User: Here is the target, a DUF3006 domain-containing protein from Nanoarchaeota, or possibly one domain of it: MYESFDYIKEGIIYGKIKNIMKDKVIIEISGKEYAFDKPVDINKLNLGDYVRFYMKNNNIIYIEKISQNLYENIKKILESLNE

This is the starting design, a 94-residue minibinder: SLKKLLKKILRLKREIYGEKAKRKMTAKEVRKAMKEIGKEVEKLKGDPSNAEIERLYREFVQAFEDAGGNPNSTNFNMALSKLEWAVIQRMIRQ

Structure prediction before any mutation:
Amino acid sequence: MYESFDYIKEGIIYGKIKNIMKDKVIIEISGKEYAFDKPVDINKLNLGDYVRFYMKNNNIIYIEKISQNLYENIKKILESLNE
Amino acid sequence: SLKKLLKKILRLKREIYGEKAKRKMTAKEVRKAMKEIGKEVEKLKGDPSNAEIERLYREFVQAFEDAGGNPNSTNFNMALSKLEWAVIQRMIRQ
Repeated sequence: MYESFDYIKEGIIYGKIKNIMKDKVIIEISGKEYAFDKPVDINKLNLGDYVRFYMKNNNIIYIEKISQNLYENIKKILESLNE
Repeated sequence: SLKKLLKKILRLKREIYGEKAKRKMTAKEVRKAMKEIGKEVEKLKGDPSNAEIERLYREFVQAFEDAGGNPNSTNFNMALSKLEWAVIQRMIRQ
């Protein structure tokens, strides 16, 4: 069971591709998995890829692969803001 | 510092675009937050490696005024997102 992403209405989100299904892509964001309709450029992405995407109204407008090192650095920076 | 700048940017993002925002920010409130972000950008002056942040801050301010003070403009969201990304990239390369 996958939730609809509702943290923000529009903006840039970072995540990890957990599954690519017939009509949906499942992206892990902050430890939770969310389902989105497949974007047009999903063919360039693979299971386990780390991504940066722009979302509007729970739709992926554009998405691109980022390296694991970049993703982990972003995560560390964002976590550091809570201290 | 870059950390404090990012903190203020992300706070503004959550206040405008967060699903848990209880009410919409007024243009006056957004401008106040933009001025606080601007104070942090001013502290970065004199270092060429921060030139992109300074440019994107000015574009972010202009995008708000071009939107007539409406923070829900997609162009404003994208300008804020570009600024956020530039600060993150700078912190990673620090």

How does it sit on the target?

Expert: All structures and binding outcomes here are computed, not measured. The binder's helix 1 rests Lys3, Leu6 and Lys7 against target Leu81, and its loop residue Glu19 lies along the target loop from Asp6 to Lys9. On binder helix 4, Thr74, Asn77 and Met78 meet the target's strands, Trp85 spans strand and helix residues, and Met91 and Ile92 cover target Ile77.

Each round mutates the parent, meaning the best design so far.

User: What happens to binding in the E84A variant?

Expert: It likely goes down. Binder Glu84, on helix 4, only grazes target Tyr14, yet with alanine no reliable bound arrangement emerges. The glutamate may matter more than that light contact suggests.

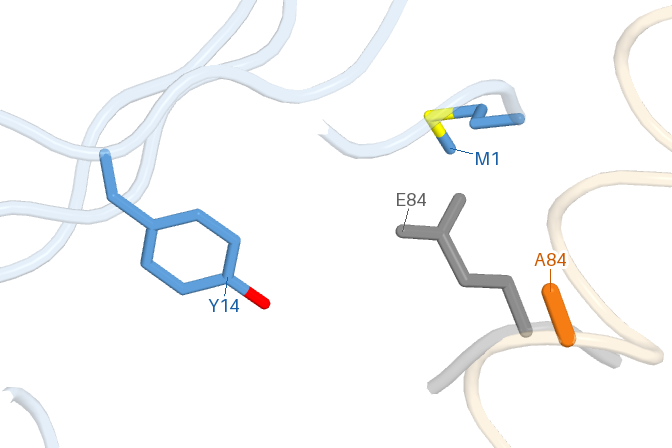
E84A near target Met1 and Tyr14, with the old side chain gray, the new one orange and target residues blue. Throughout, dashed lines are the polar contacts of just the one model drawn; the text goes by what most predictions agree on, which may be fewer bonds.

User: Is K13I with M91Y an upgrade over the parent for binding?

Expert: No, it's predicted to be a large downgrade. In the parent, Lys13 on helix 1 hydrogen-bonds to the backbone of target Ile12, and Met91 rests on target Ile77. The variant cannot be placed with confidence. Isoleucine's side chain cannot hydrogen-bond and tyrosine may be too bulky, but this round doesn't separate their effects.

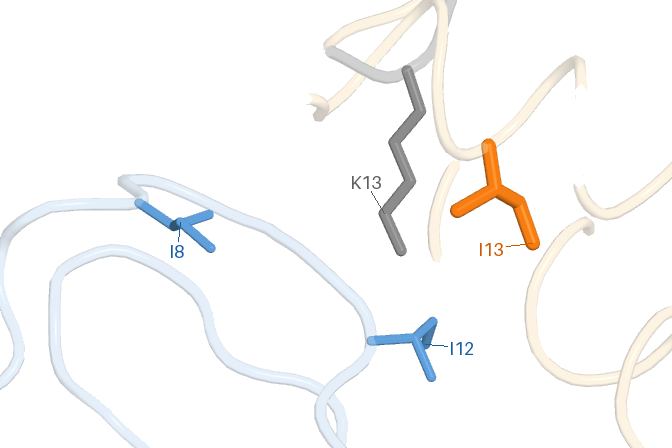
K13I beside target Ile8 and Ile12.

User: What's the likely effect of K13E with E19Q?

Expert: Likely a loss in binding. Binder Glu13 only brushes target Ile12, where lysine made a hydrogen bond. Binder Gln19 bonds to the backbone of target Asp6 but gives up glutamate's broad contact with that loop. Hydrogen bonds to target Lys9 and Glu10 also disappear, so the pair may loosen the whole patch.

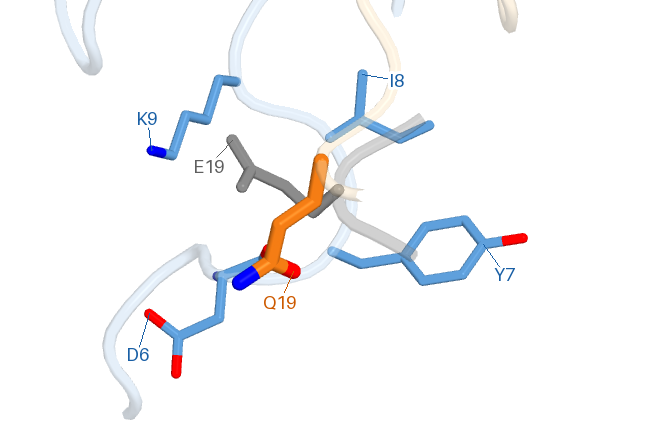
E19Q beside target Asp6, Tyr7, Ile8 and Lys9.

User: What happens to binding when the binder carries N77I and I92L?

Expert: Binding probably deteriorates. The parent's Asn77 hydrogen-bonds to target Tyr54 and the Glu10 backbone, while its Ile92 lies against target Asn73 and Ile77. The variant has no dependable pose. Losing the polar bonds is a plausible cause, though either mutation could be responsible.

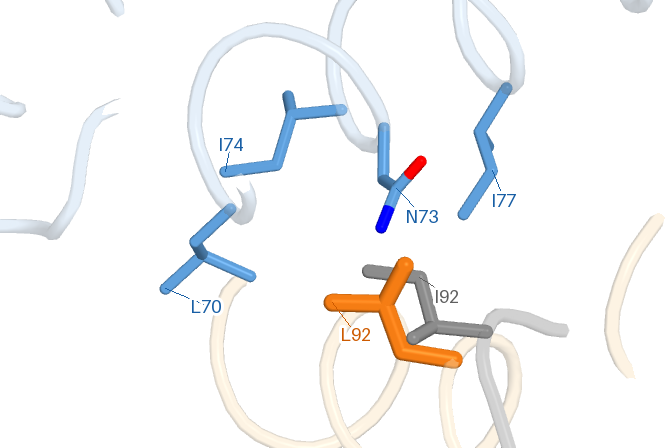
I92L among target Leu70, Asn73, Ile74 and Ile77.

User: Would T74L hurt how this binder sticks to the target?

Expert: Yes, it's predicted to hurt. Binder Thr74 hydrogen-bonds to target Glu10 and Lys56. Leucine has no hydroxyl to offer those charged residues, which may be why the variant's placement becomes uncertain.

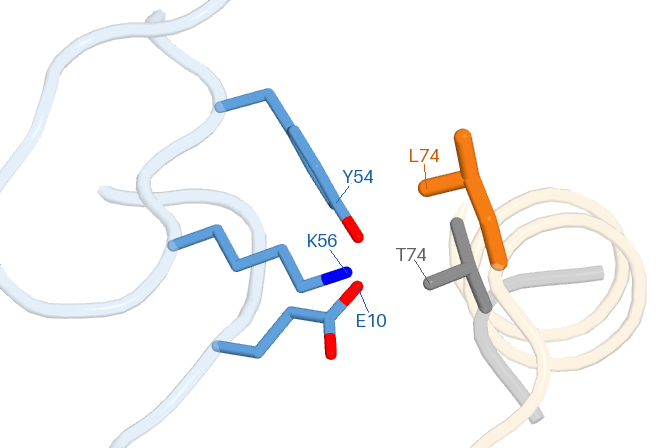
T74L beside target Glu10, Tyr54 and Lys56.

User: What happens to binding in the M78L variant?

Expert: It likely stays put. Methionine and leucine at this helix 4 position both lean on target Tyr54, suggesting that either hydrophobic side chain suits the ring. The parent keeps methionine.

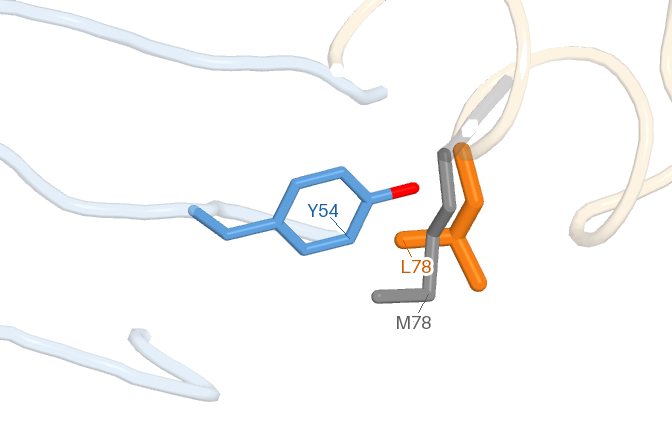
M78L beside target Tyr54.

User: Is S81M an upgrade over the parent?

Expert: No, it's a predicted downgrade. Binder Ser81, on helix 4, lightly touches target Ile12 and Tyr54, whereas methionine presses against both and Gly11. However, binder Thr74 loses its hydrogen bond to target Glu10, and binder Asn77 shifts its bond off that residue's backbone. The added bulk may disturb its polar neighbors.

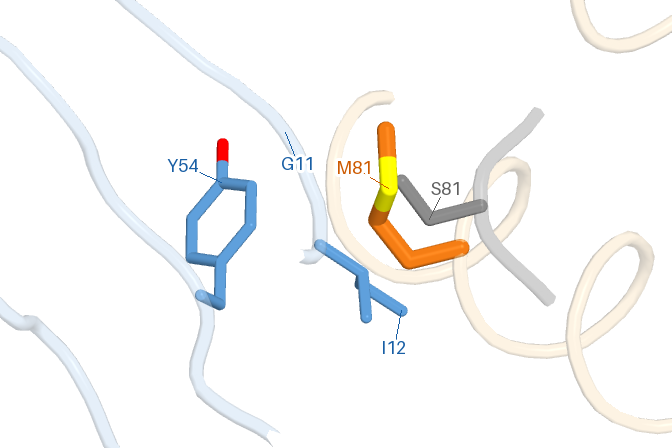
S81M among target Gly11, Ile12 and Tyr54.

User: What's the likely effect of T74L with M91I?

Expert: A predicted loss in binding. Binder Leu74 merely skims target Glu10, Tyr54 and Lys56, without threonine's hydrogen bonds. Binder Ile91 still covers target Ile77, while binder Lys3 lets go of target Ser80. Since T74L also fares poorly alone, it is the main suspect.

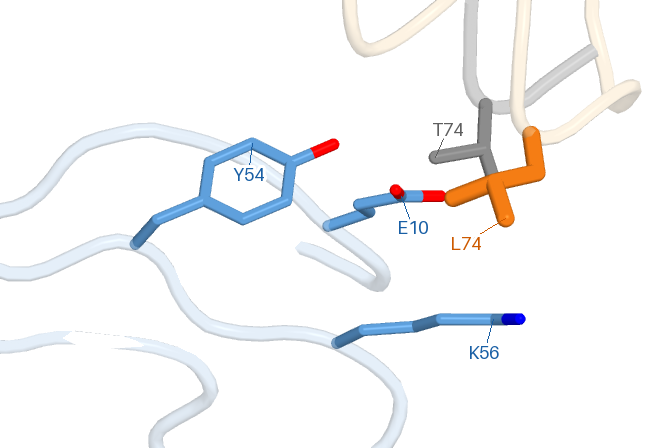
T74L with target Glu10, Tyr54 and Lys56.

User: What happens to binding when the binder carries E84D?

Expert: It probably deteriorates. Aspartate keeps the charge but is one carbon shorter, and no convincing complex emerges. Together with E84A, this suggests that reach toward target Tyr14 matters and charge alone isn't enough.

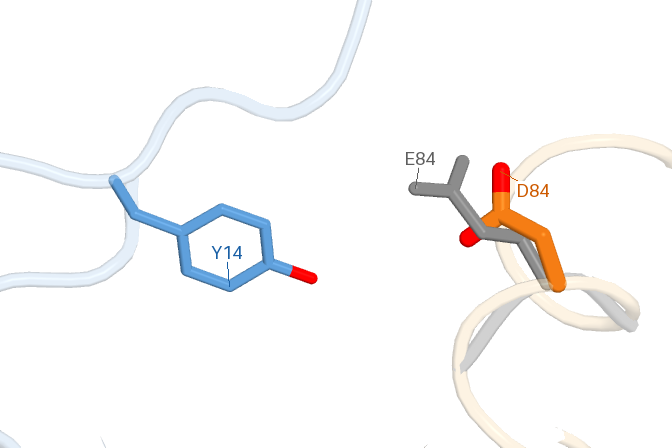
E84D near target Tyr14.

User: Would M91I alone hurt how the binder sticks?

Expert: No, likely no real effect. Isoleucine takes over methionine's contact with target Ile77, and binder Lys3 again leaves target Ser80, at no evident cost. That points further to T74L as the trouble in the earlier pair. The starting design remains the parent.

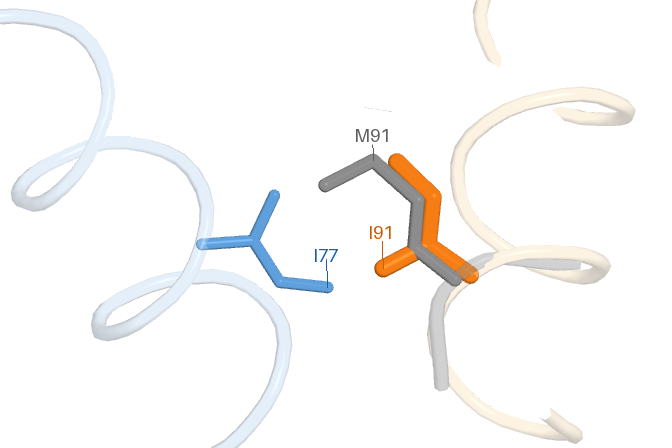
M91I beside target Ile77.

User: What happens to binding in the E19K variant?

Expert: It likely goes up. Binder Lys19 keeps glutamate's contacts with target Asp6 through Lys9, including the backbone pairing with Tyr7, and adds a hydrogen bond to the backbone of target Phe5. A positive charge may also suit target Asp6 better than a negative one. E19K is carried forward.

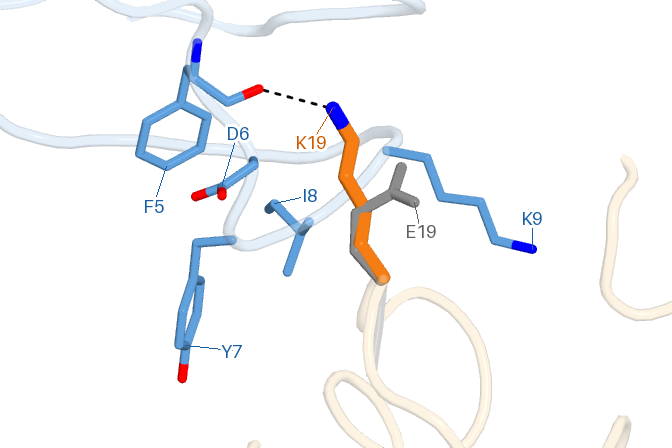
E19K along target Phe5, Asp6, Tyr7, Ile8 and Lys9.

User: Is I16Y with N72D an upgrade over this new parent?

Expert: Yes, it's predicted to be an upgrade, and both mutations are kept. Binder position 16, on helix 1, grazes target Lys9 before and after, while loop position 72 loses its faint contact with that lysine. Binder Ser81 settles against target Tyr54, binder Asn77 loses its bond to that tyrosine, and binder Lys24 nears the like-charged target Lys9. These mixed changes don't explain the gain, and neither mutation can be credited alone.

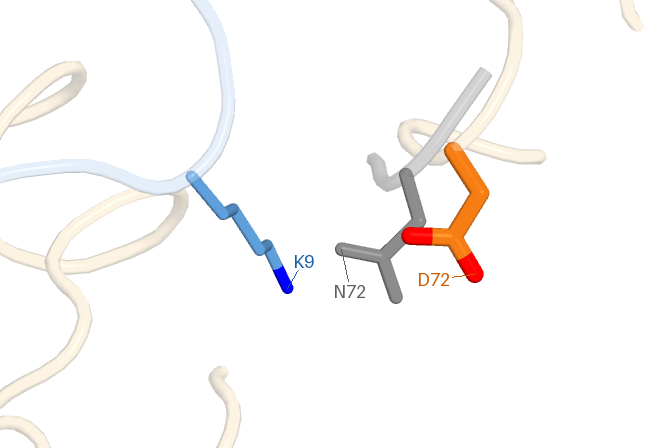
N72D near target Lys9.

User: What's the likely effect of Y17W with E84L?

Expert: Likely a large loss in binding. In this parent, Tyr17 on helix 1 touches target Lys9 and pairs with its backbone, and Glu84 now hydrogen-bonds to target Tyr14. The variant has no trustworthy pose. Leucine cannot make glutamate's bond, which fits the other losses at position 84, but tryptophan's bulk may contribute too.

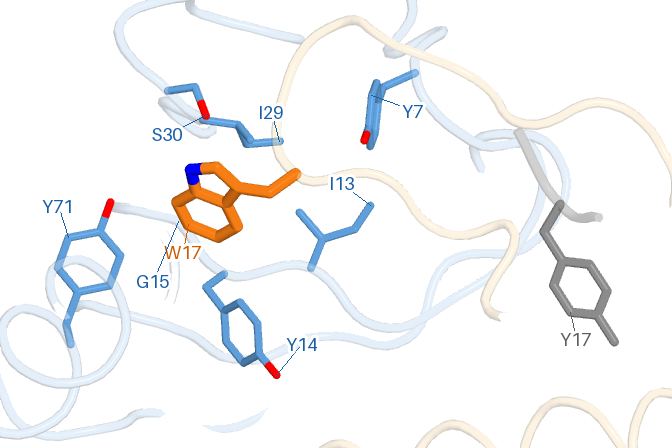
Y17W, with the variant laid onto the parent's pose, shown with target residues including Tyr7, Ile13 and Tyr14.

User: What happens to binding when the binder carries Y17Q?

Expert: Binding probably improves by a wide margin, and Y17Q joins the parent. Glutamine gives up the backbone bond to target Lys9 and only brushes that loop, while binder Lys19 releases target Phe5 and Tyr7. In exchange, binder Lys13 meets target Ile8, binder Lys3 bonds to the backbone of target Ser80, and the backbone of binder Met78 bonds to target Tyr54. Removing the ring may let both helices seat better, though that is an inference.

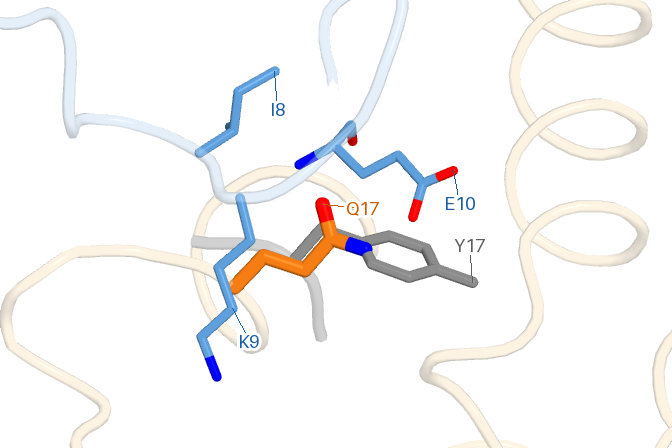
Y17Q beside target Ile8, Lys9 and Glu10.

User: Would K3Y hurt how this binder sticks?

Expert: No, likely no real effect. Binder Lys3 touches target Ser80 and Leu81 and bonds to the Ser80 backbone. Tyrosine hardly reaches either, and binder Lys7 also leaves target Leu81. Those contacts seem dispensable here, but with no gain the parent stays as it is.

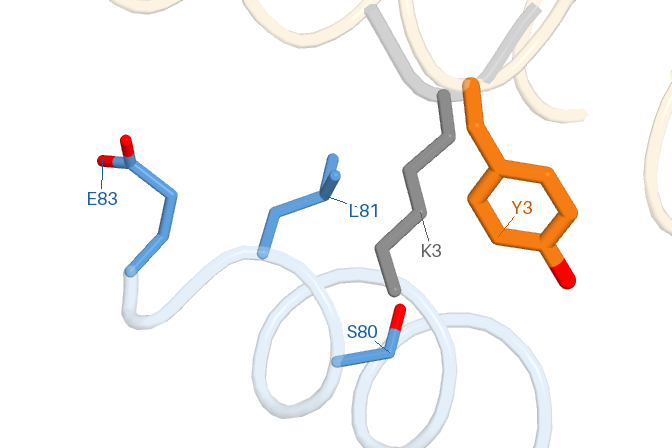
K3Y near target Ser80, Leu81 and Glu83.

User: What happens to binding in the variant with S73D and N77H?

Expert: It likely stays put, so neither is kept. Binder loop position 73 has no lasting target contact either way, and His77 lies against target Glu10 as asparagine does. Binder Gln17 and Thr74 gain contacts with target Glu10, while binder Glu84 slips off target Ile12, changes that may cancel out.

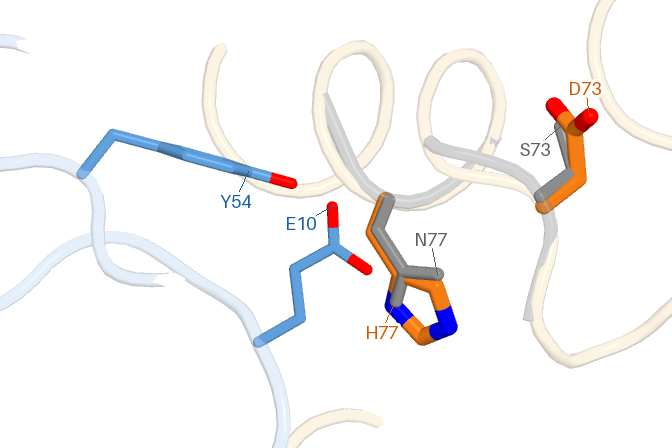
N77H and S73D with target Glu10 and Tyr54.

User: Is L10V an upgrade over the parent?

Expert: No, a downgrade is expected. Binder Leu10, on helix 1, grazes target Leu78 and Leu81. Valine makes fuller contact with target Leu81, but binder Lys3 and Lys7 lose theirs, and binder Glu84 leaves target Ile12. The shorter, beta-branched valine is less suited to helices and may alter how this one sits.

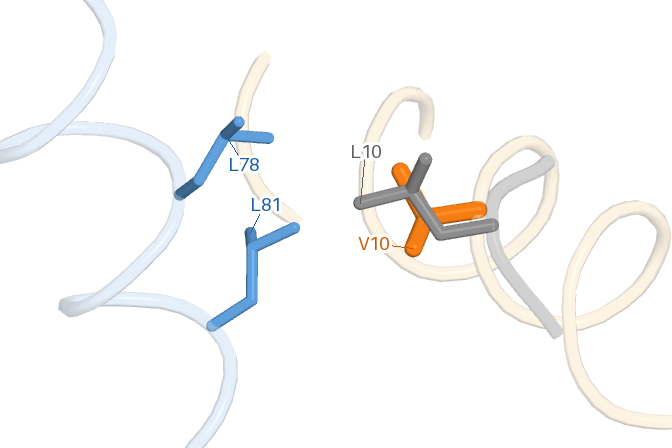
L10V beside target Leu78 and Leu81.

User: What's the likely effect of K3M with L6A?

Expert: Likely a steep loss in binding. Binder Met3 only skims target Ser80, without lysine's hydrogen bond, and Ala6 loses leucine's hold on target Leu81. Binder Leu10 moves against target Leu78 and Leu81, but binder Lys13, Trp85 and Ile88 each lose a partner. Because position 3 tolerates tyrosine, L6A is the likelier cause, although it isn't tested alone.

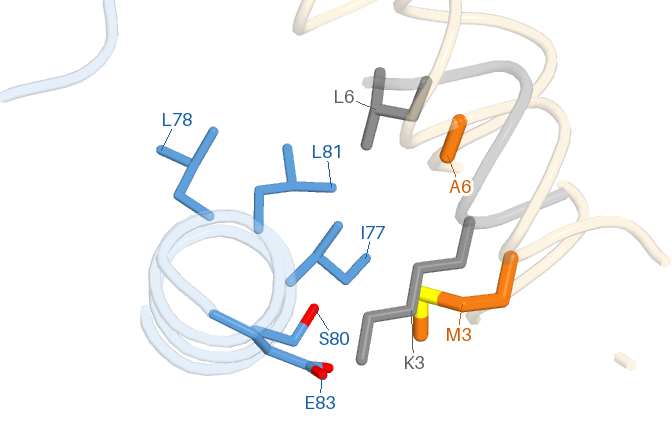
K3M and L6A with target Ile77, Leu78, Ser80, Leu81 and Glu83.

User: Which design comes out best overall?

Expert: The one carrying I16Y, Y17Q, E19K and N72D. It is predicted to bind far better than the start, with a confidently modelled interface.

Its sequence is: SLKKLLKKILRLKREYQGKKAKRKMTAKEVRKAMKEIGKEVEKLKGDPSNAEIERLYREFVQAFEDAGGNPDSTNFNMALSKLEWAVIQRMIRQ

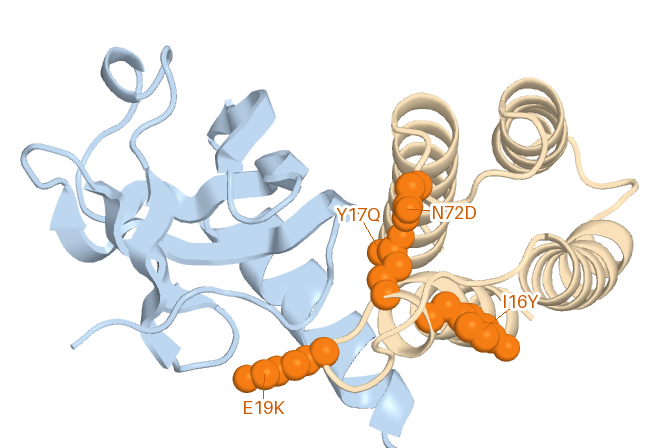
The whole final complex, with the target pale blue, the binder pale orange and side chains that differ from the start as orange spheres.

User: What does this target want from a binder?

Expert: The predictions favor hydrophobic cover for the target's helical surface: binder Leu6 on target Leu81, and binder Met91 and Ile92 on target Ile77, with isoleucine also tolerated at 91. Binder Trp85 bridges target Tyr14, Arg52, Leu70 and Ile74, and binder Ile88 adds to the Tyr14 contact, though neither position is varied.

Along the strands, they favor well-placed polar groups: binder Thr74 for target Glu10 and Lys56, binder Glu84 for target Tyr14, and binder Lys13 and a small Ser81 for the backbone of target Ile12. Binder position 78 takes methionine or leucine against target Tyr54, and position 77 appears to accept asparagine or histidine. Near the target's loop, they favor binder Lys19 and Gln17, plus Tyr16 and Asp72 as a pair.

They argue against shortening binder Glu84 or Leu10, putting leucine at 74 or placing methionine at 81. Less certainly, since the evidence comes from paired mutations, they discourage trimming Leu6, replacing Lys13 or putting tryptophan at 17. Extra contact at one position can come with a predicted loss in binding, so judge each side chain by how the whole interface settles around it.